Mutating a minibinder against a MoaD/ThiS family protein

The target was a MoaD/ThiS family protein from Eubacteriales, or possibly one domain of it. Its binding site combined a hydrophobic patch of beta strands with surrounding loops that offered backbone groups, arginines and tyrosines.

Target sequence: MALIRFLAPFNKITKVDSLQLDVKSIREMAGELVNIFGKEMDVILNKEGELSPGIVILVNRRNAHTLKGADTVLQEDSEVIIVPYIYGG

Starting binder, 68 residues: SSAEAFSRAVLVIYDNAKRRKSAKTTVRDIKKFTGLSALLRRRLLVALRNIYDSFGLPFEEAKRLYLQ

A model of the two together, with the target as the first chain:
Amino acid sequence: MALIRFLAPFNKITKVDSLQLDVKSIREMAGELVNIFGKEMDVILNKEGELSPGIVILVNRRNAHTLKGADTVLQEDSEVIIVPYIYGG
Amino acid sequence: SSAEAFSRAVLVIYDNAKRRKSAKTTVRDIKKFTGLSALLRRRLLVALRNIYDSFGLPFEEAKRLYLQ
């Protein structure tokens, strides 16, 4: 399962600092977070289904934008850190 | 590239916060990324605030020190 870490302000929506999910990609992760936590988490992808420009997603310490974006593959022991850099203000 | 430098700076912030280093120390460390535009520096400061808040660490004075 992938370990998903939430930073402010997302940890205030989820009310947890982390969650393990059985997801195979960032796109699948984004859909499952909306399923679990509701529409307030519908900010990870834009309307075209690509990673939102106001969020850095780090997959095993690498920026998903430098990998395959929303289609970046998540493995069993993947660590995903969601860092908003626009929504905090 | 600037995107790679920004991502590495975000990782420095995260690692420093995890080790509970002061915001002042982290500002010193991220100032070493000199190829960032003014916009990216402001975005990096928001990331610093959000990460430090997430670890329950003070953020005060970091804005002034980074943007001088």
């Amino acid at each position: 399962m992938a370990l998903i870490r939430f930073l402010a302000p997302f940890n205030k929506i989820t009310k947890v600092d982390s969650l393990q999910l059985d997801v195979k990609s960032i796109r699948e992760m984004a859909g499952e977070l909306v399923n679990i936590f509701g529409k307030e988490m519908d900010v990870i992808l834009n309307k075209e289904g690509e990673l939102s420009p106001g969020i850095v997603i780090l997959v095993n310490r690498r920026n998903a934008h430098t990998l395959k974006g929303a289609d970046t593959v998540l493995q069993e022991d993947s660590e995903v850190i969601i860092v908003p850099y626009i929504y905090g203000g | 590239s600037s995107a790679e430098a920004f991502s590495r700076a975000v990782l420095v912030i995260y690692d420093n916060a995890k080790r509970r280093k002061s915001a002042k120390t982290t500002v010193r460390d991220i100032k070493k990324f000199t190829g960032l535009s003014a916009l990216l520096r402001r975005r990096l400061l928001v990331a610093l605030r959000n990460i430090y808040d997430s670890f329950g660490l003070p953020f005060e004075e970091a804005k002034r020190l980074y943007l001088q």

The binder met this site with its first and third helices. Each candidate was made from the template, meaning the best design so far, and compared with it. All structures and binding effects were predicted by computer rather than measured.

The first candidate changed binder Asp15 to Gln and Asn50 to Glu. Asp15, in helix 1, had formed a salt bridge with target Arg61, while Asn50, in helix 3, had rested on target Ala8 and hydrogen-bonded to the backbone of target Pro84. With these mutations applied, predicted binding was greatly reduced. No reliable pose emerged, perhaps because both polar links were disturbed.

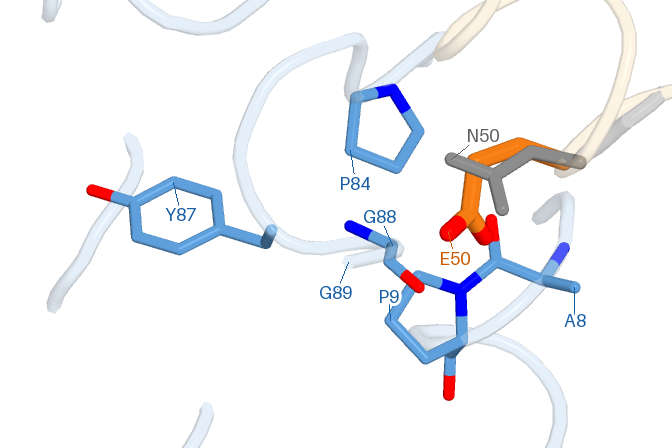
Asn50 to Glu, overlaid on the template's pose near target Ala8 and Pro84, with the old side chain gray, the new one orange and target residues blue. The close-ups each come from a single predicted structure, whose polar contacts are dashed; the discussion ignores those that don't recur across predictions.

Next came Tyr14 to Phe in helix 1 and Asp53 to Asn in helix 3. Tyr14 had lain against target Leu7 and Ile81, and Asp53 against target Ala8. For this pair, computed binding was lower. The placement was uncertain, so either the lost hydroxyl or the lost charge could have mattered.

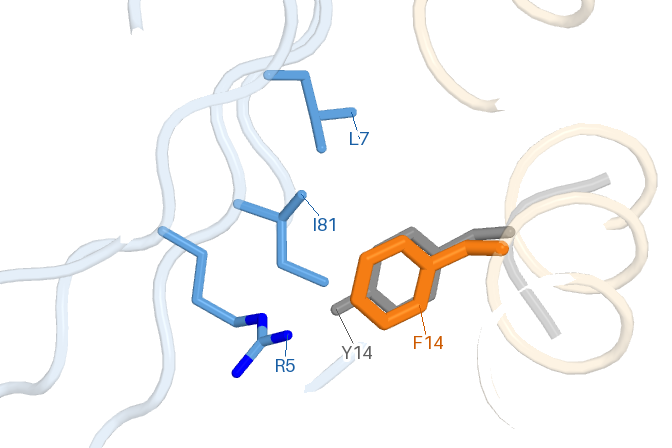
Tyr14 to Phe, beside target Arg5, Leu7 and Ile81.

The third candidate changed Arg43 to Ile and Ala47 to Tyr, both in helix 3. Arg43 had leaned on target Tyr85, and Ala47 had only grazed target Val83, Pro84 and Tyr85. These mutations sharply weakened predicted affinity. The complex could not be modelled confidently, but a tyrosine ring may have been too large for the alanine's space.

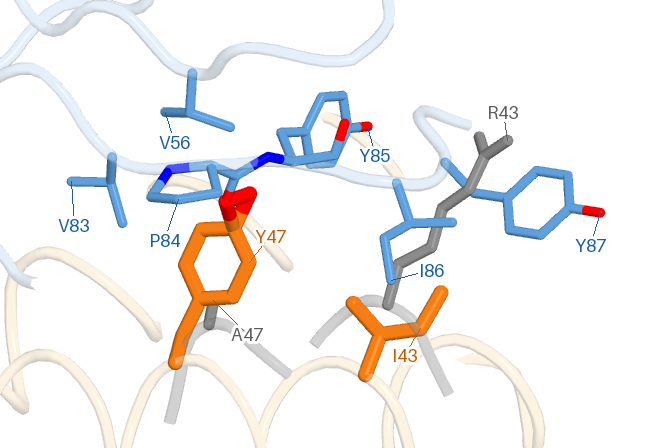
Ala47 to Tyr and Arg43 to Ile, near target Val83, Pro84 and Tyr85.

Phe6 to Asn was then paired with Asn50 to Gln. Phe6, in helix 1, had covered target Val56 and Tyr85, and Asn50 had bonded to the target backbone. With both applied, expected binding was much reduced, and no dependable pose remained. Lost hydrophobic cover and an overlong amide at position 50 were both plausible causes.

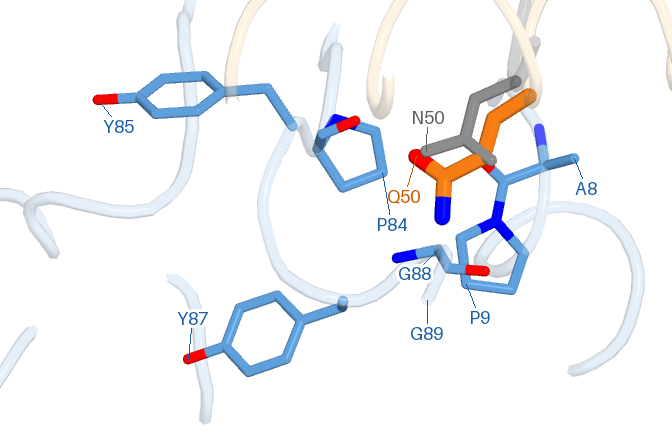
Asn50 to Gln, overlaid on the template's pose near target Ala8 and Pro84.

The fifth candidate combined Phe6 to Leu, Arg43 to Leu and Ile51 to Val. Phe6 had touched target Val56 and Tyr85, Arg43 the same tyrosine, and Ile51, in helix 3, target Val83. For this set, predicted binding was roughly steady, and the template was kept. Leu6 held target Tyr85 but lost Val56, Leu43 reached target Tyr85 and Tyr87, and Val51 merely brushed target Leu7. Gains and losses in packing may have cancelled out.

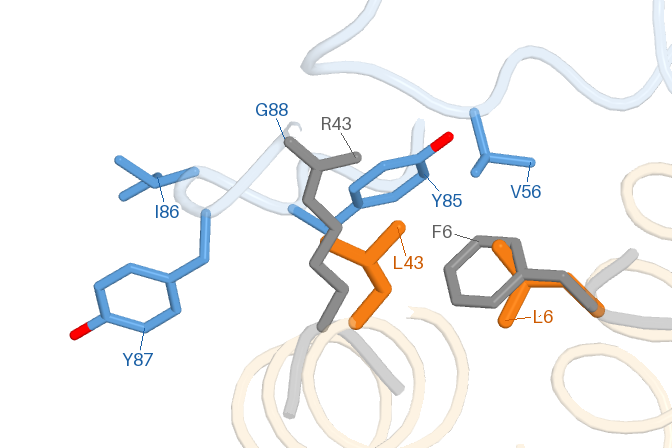
Arg43 to Leu and Phe6 to Leu, with target Val56, Tyr85 and Tyr87.

Leu11 to Trp and Tyr14 to Glu followed, both in helix 1. Leu11 had nestled against target Leu58 and Arg61, and Tyr14 against target Leu7 and Ile81. This pair severely weakened modelled affinity and gave no trustworthy pose. A carboxylate is costly to bury against hydrophobic residues, and tryptophan may have crowded the space that leucine filled.

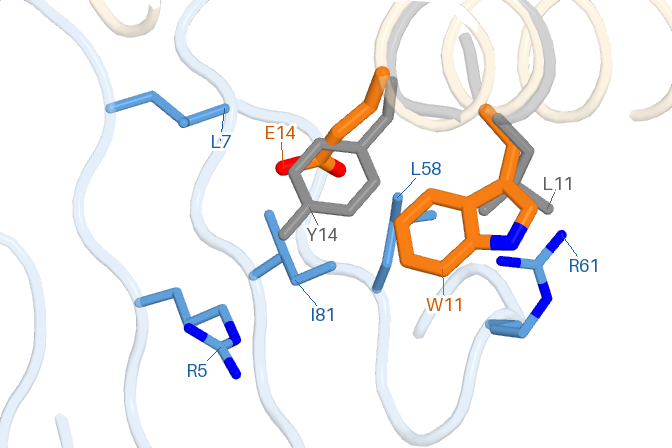
Tyr14 to Glu and Leu11 to Trp, overlaid on the template's pose near target Leu7, Leu58, Arg61 and Ile81.

The seventh candidate carried Glu4 to Leu and Arg43 to Ile. Glu4, in helix 1, had made no lasting target contact, whereas Arg43 had touched target Tyr85. With these applied, predicted binding was reduced. The pose was too uncertain to explain why, though beta-branched isoleucine may have suited this helical position less well than leucine.

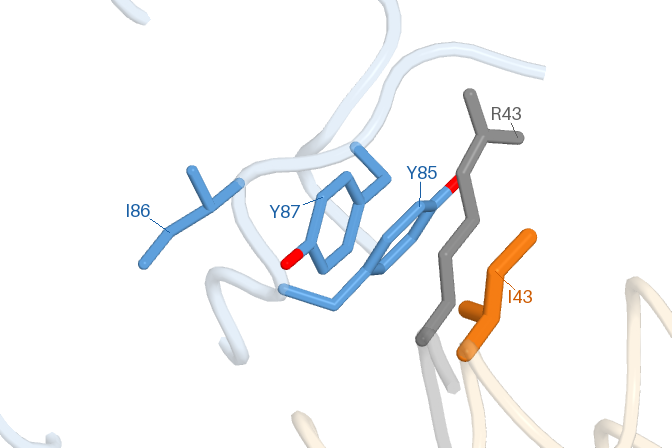
Arg43 to Ile, beside target Tyr85, Ile86 and Tyr87.

Asp15 to Gln was next combined with Arg43 to Met, replacing the partners of target Arg61 and Tyr85, respectively. For this combination, computed binding was far lower, with no reliable placement. The lost salt bridge was a likely contributor, although the methionine's effect could not be separated from it.

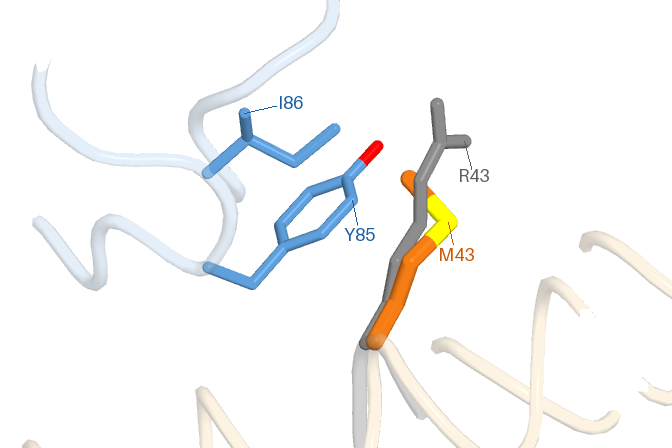
Arg43 to Met, beside target Tyr85 and Ile86.

The ninth candidate changed Tyr14 to His and Asp15 to Asn. The tyrosine had covered target Leu7 and Ile81, and the aspartate had paired with target Arg61. Together the mutations greatly weakened expected affinity and left the pose unresolved. Asparagine keeps aspartate's shape without its charge, and histidine is smaller and more polar than tyrosine, so both contacts may have suffered.

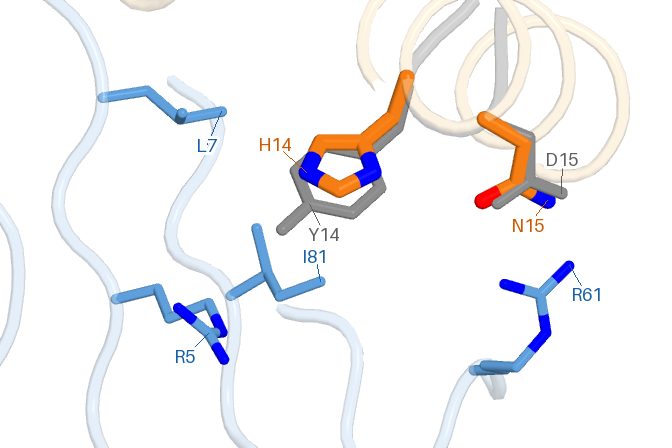
Tyr14 to His and Asp15 to Asn, overlaid on the template's pose near target Leu7, Arg61 and Ile81.

Another candidate joined Leu11 to Trp with Arg43 to Ile. Leu11 had contacted target Leu58 and Arg61, and Arg43 target Tyr85. With this pair applied, modelled binding was strongly reduced. No dependable contacts could be read. Each mutation had already appeared in a poorer candidate, but neither had been tested alone.

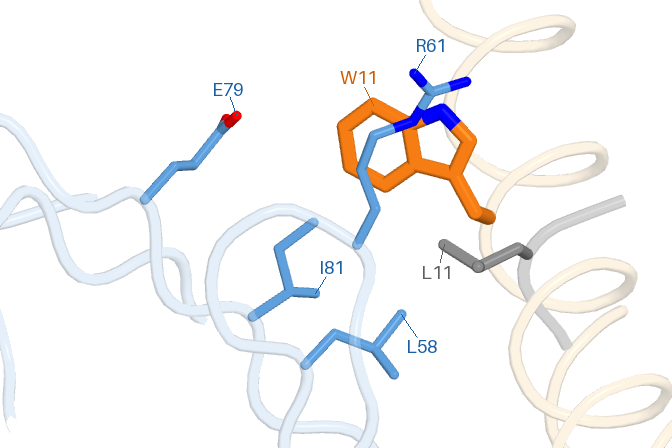
Leu11 to Trp, among target Leu58, Arg61, Glu79 and Ile81.

The eleventh candidate carried Leu11 to Trp, Tyr14 to Trp and Ser54 to Val. Leu11 and Tyr14 had covered the patch around target Leu58 and Ile81. Ser54, in helix 3, had touched target Leu7 and hydrogen-bonded to the backbone of target Ala8. For this set, predicted binding was far lower, and the pose was doubtful. The tryptophans may have been too bulky, and valine lacked serine's hydroxyl.

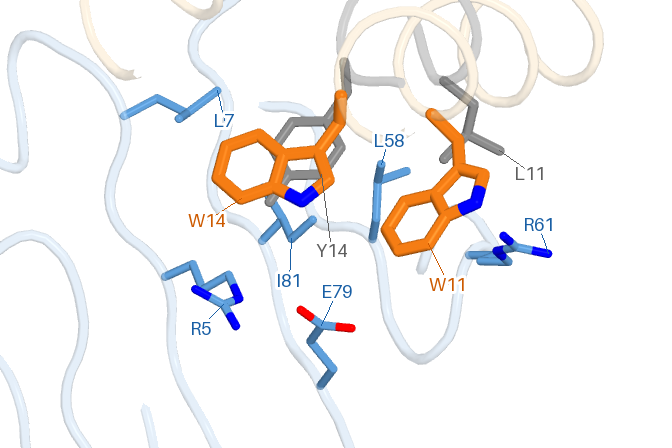
Tyr14 to Trp and Leu11 to Trp, near target Leu7, Leu58, Arg61 and Ile81.

Asp15 to Gln was then tried with Asn50 to Leu. The old residues had supplied the salt bridge to target Arg61 and the hydrogen bond to target Pro84. These mutations greatly weakened computed affinity, and the binder could not be placed with confidence. The missing charge at position 15 was again a suspect.

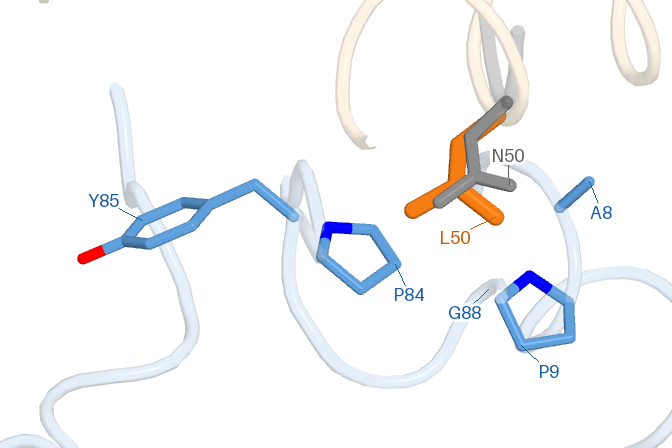
Asn50 to Leu, overlaid on the template's pose near target Ala8, Pro9 and Pro84.

The thirteenth candidate changed Ser7 to Ala and Asp15 to His. Ser7, in helix 1, had hydrogen-bonded to target Asn63, and Asp15 had paired with target Arg61. With both applied, predicted binding was much reduced, again without a reliable pose. Every candidate lacking Asp15 had fared far worse, suggesting that its charge mattered, although each carried a second mutation.

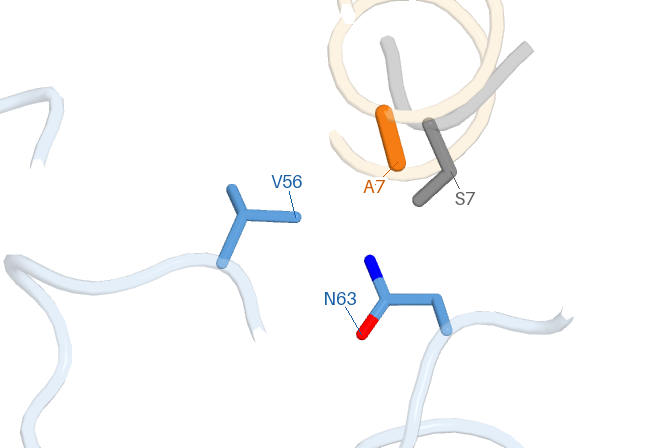
Ser7 to Ala, beside target Val56 and Asn63.

Val46 to Gly and Asp53 to Ile came next, both in helix 3. Val46 had pressed against target Tyr85, and Asp53 against target Ala8. For this pair, predicted binding was far higher, and the candidate became the template. Gly46 only skimmed target Pro84 and Tyr85, while Ile53 kept the Ala8 contact. Removing the valine side chain may have let the target loop settle closer, or isoleucine may have suited the alanine's methyl group. Neither effect was isolated.

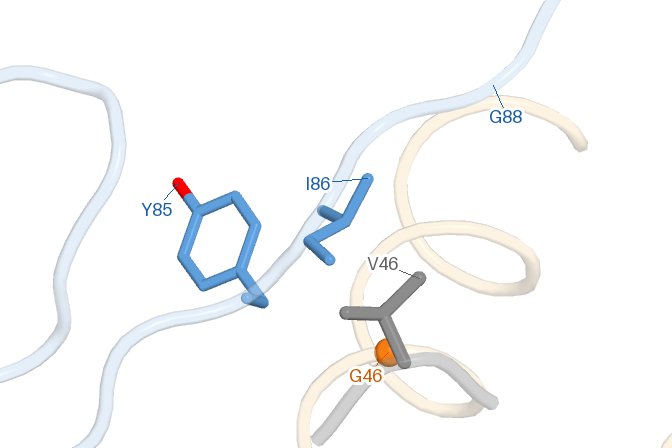
Val46 to Gly, near target Tyr85, Ile86 and Gly88.

On this template, Arg42 to His was combined with Asn50 to Leu. Arg42, in helix 3, had scarcely reached target Gly89. Asn50 had touched target Ala8 and Pro84 and bonded to the proline's backbone. The pair improved predicted affinity and was carried forward. His42 made no persistent contact, and Leu50 lay against target Pro84 without the hydrogen bond. These contacts did not explain the gain, but they suggested that the bond was dispensable here.

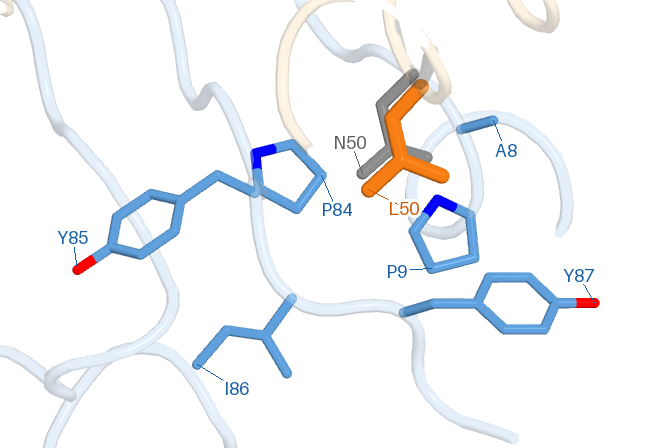
Asn50 to Leu, near target Ala8, Pro84 and Tyr85.

The sixteenth candidate changed Ala3 to Glu and Arg43 to Asn. Ala3, in helix 1, had lightly brushed target Asn63 and Thr66, and Arg43 had rested on target Tyr85. With these applied, computed binding was greatly reduced. Glu3 lay against target His65 and Thr66, and Asn43 retained Tyr85, but binder Ile53 lost its contact with target Ala8. The larger residue at position 3 may have shifted the binder.

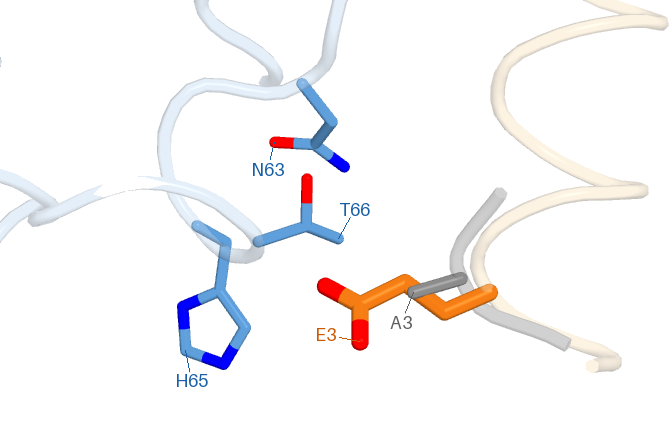
Ala3 to Glu, beside target Asn63, His65 and Thr66.

Ala3 to Glu and Arg43 to Asn were then joined by Leu50 to Asn. In the template, Ala3 sat near target Asn63 and Thr66, Arg43 on target Tyr85, and Leu50 on target Pro84. For this set, predicted binding was lower. Glu3 hydrogen-bonded to target His65, Asn43 kept Tyr85, and Asn50 regained Ala8 and the bond to Pro84. Binder Lys18 also no longer sat near the like charge of target Arg5. The drop was smaller than for the preceding candidate, which differed only at position 50, so asparagine appeared preferable in this background.

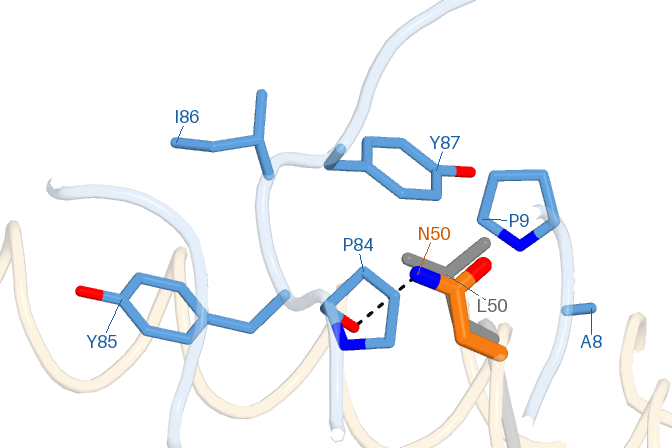
Leu50 to Asn, near target Ala8, Pro9 and Pro84.

The eighteenth candidate combined Arg43 to Asn, Leu50 to Asn and Ile53 to Glu. The old residues had touched target Tyr85, Pro84 and Ala8, respectively. These mutations improved predicted affinity and were kept. Asn43 stayed on target Tyr85, Glu53 stayed on target Ala8, and Asn50 touched Ala8 and bonded to the Pro84 backbone. That bond may have helped, but the preceding candidate had it too, so the advantage over that candidate lay in retaining Ala3, gaining Glu53, or both.

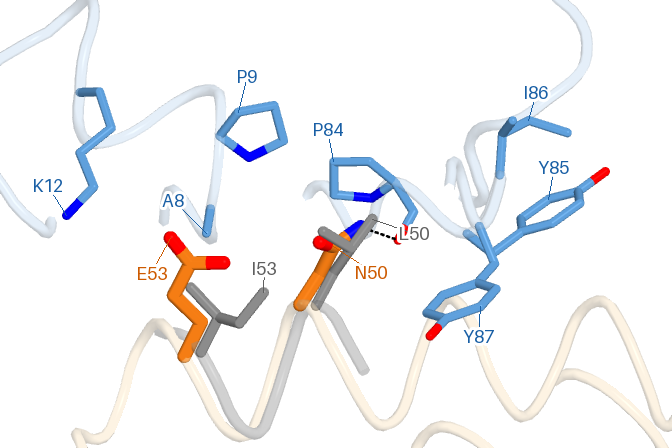
Leu50 to Asn and Ile53 to Glu, near target Ala8, Lys12 and Pro84.

This candidate was the best overall, with a confidently modelled interface and far better predicted binding than the start. Its net mutations were Arg42 to His, Arg43 to Asn, Val46 to Gly and Asp53 to Glu.

Final binder: SSAEAFSRAVLVIYDNAKRRKSAKTTVRDIKKFTGLSALLRHNLLGALRNIYESFGLPFEEAKRLYLQ

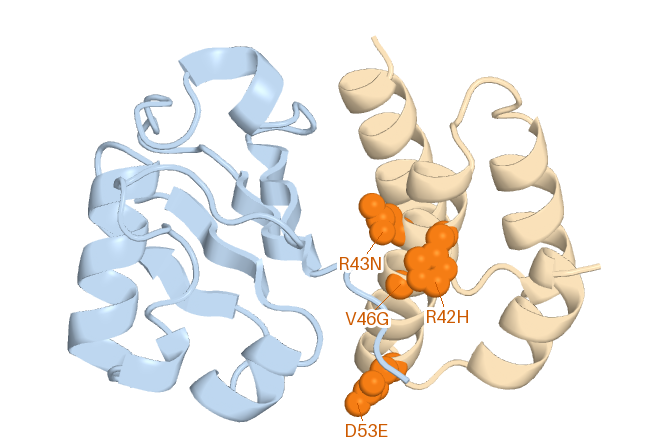
The whole final complex, with the target pale blue, the binder pale orange and side chains that differ from the start as orange spheres.

On binder helix 1, the predictions favored hydrophobic packing flanked by polar links. Phe6 met target Tyr85, Val10 met target Val83, Leu11 met target Leu58 and Arg61, and Tyr14 met target Leu7 and Ile81. Alongside them, Ser7 hydrogen-bonded to target Asn63, and Asp15 supplied a negative charge for target Arg61.

On helix 3, they favored very small residues at positions 46 and 47, Ile51 against target Val83, and Asn50 and Ser54 bonded to the target backbone, although leucine was also workable at 50. Position 43 could meet target Tyr85 with Arg, Leu or Asn, and position 53 could meet target Ala8 with Ile or Glu as well as the original Asp. The final model also engaged target Tyr87 through packing by binder Leu45, Arg49 and Phe59 and a hydrogen bond from Lys63.

The predictions disfavored candidates that replaced Asp15 or Tyr14, or that carried Glu3, Asn6, Trp11, Ile43 or Tyr47. Because mutations always came in groups, the firmest advice rested on repeated patterns: keep the acid facing target Arg61, and cover the neighboring hydrophobic patch without adding bulk or charge.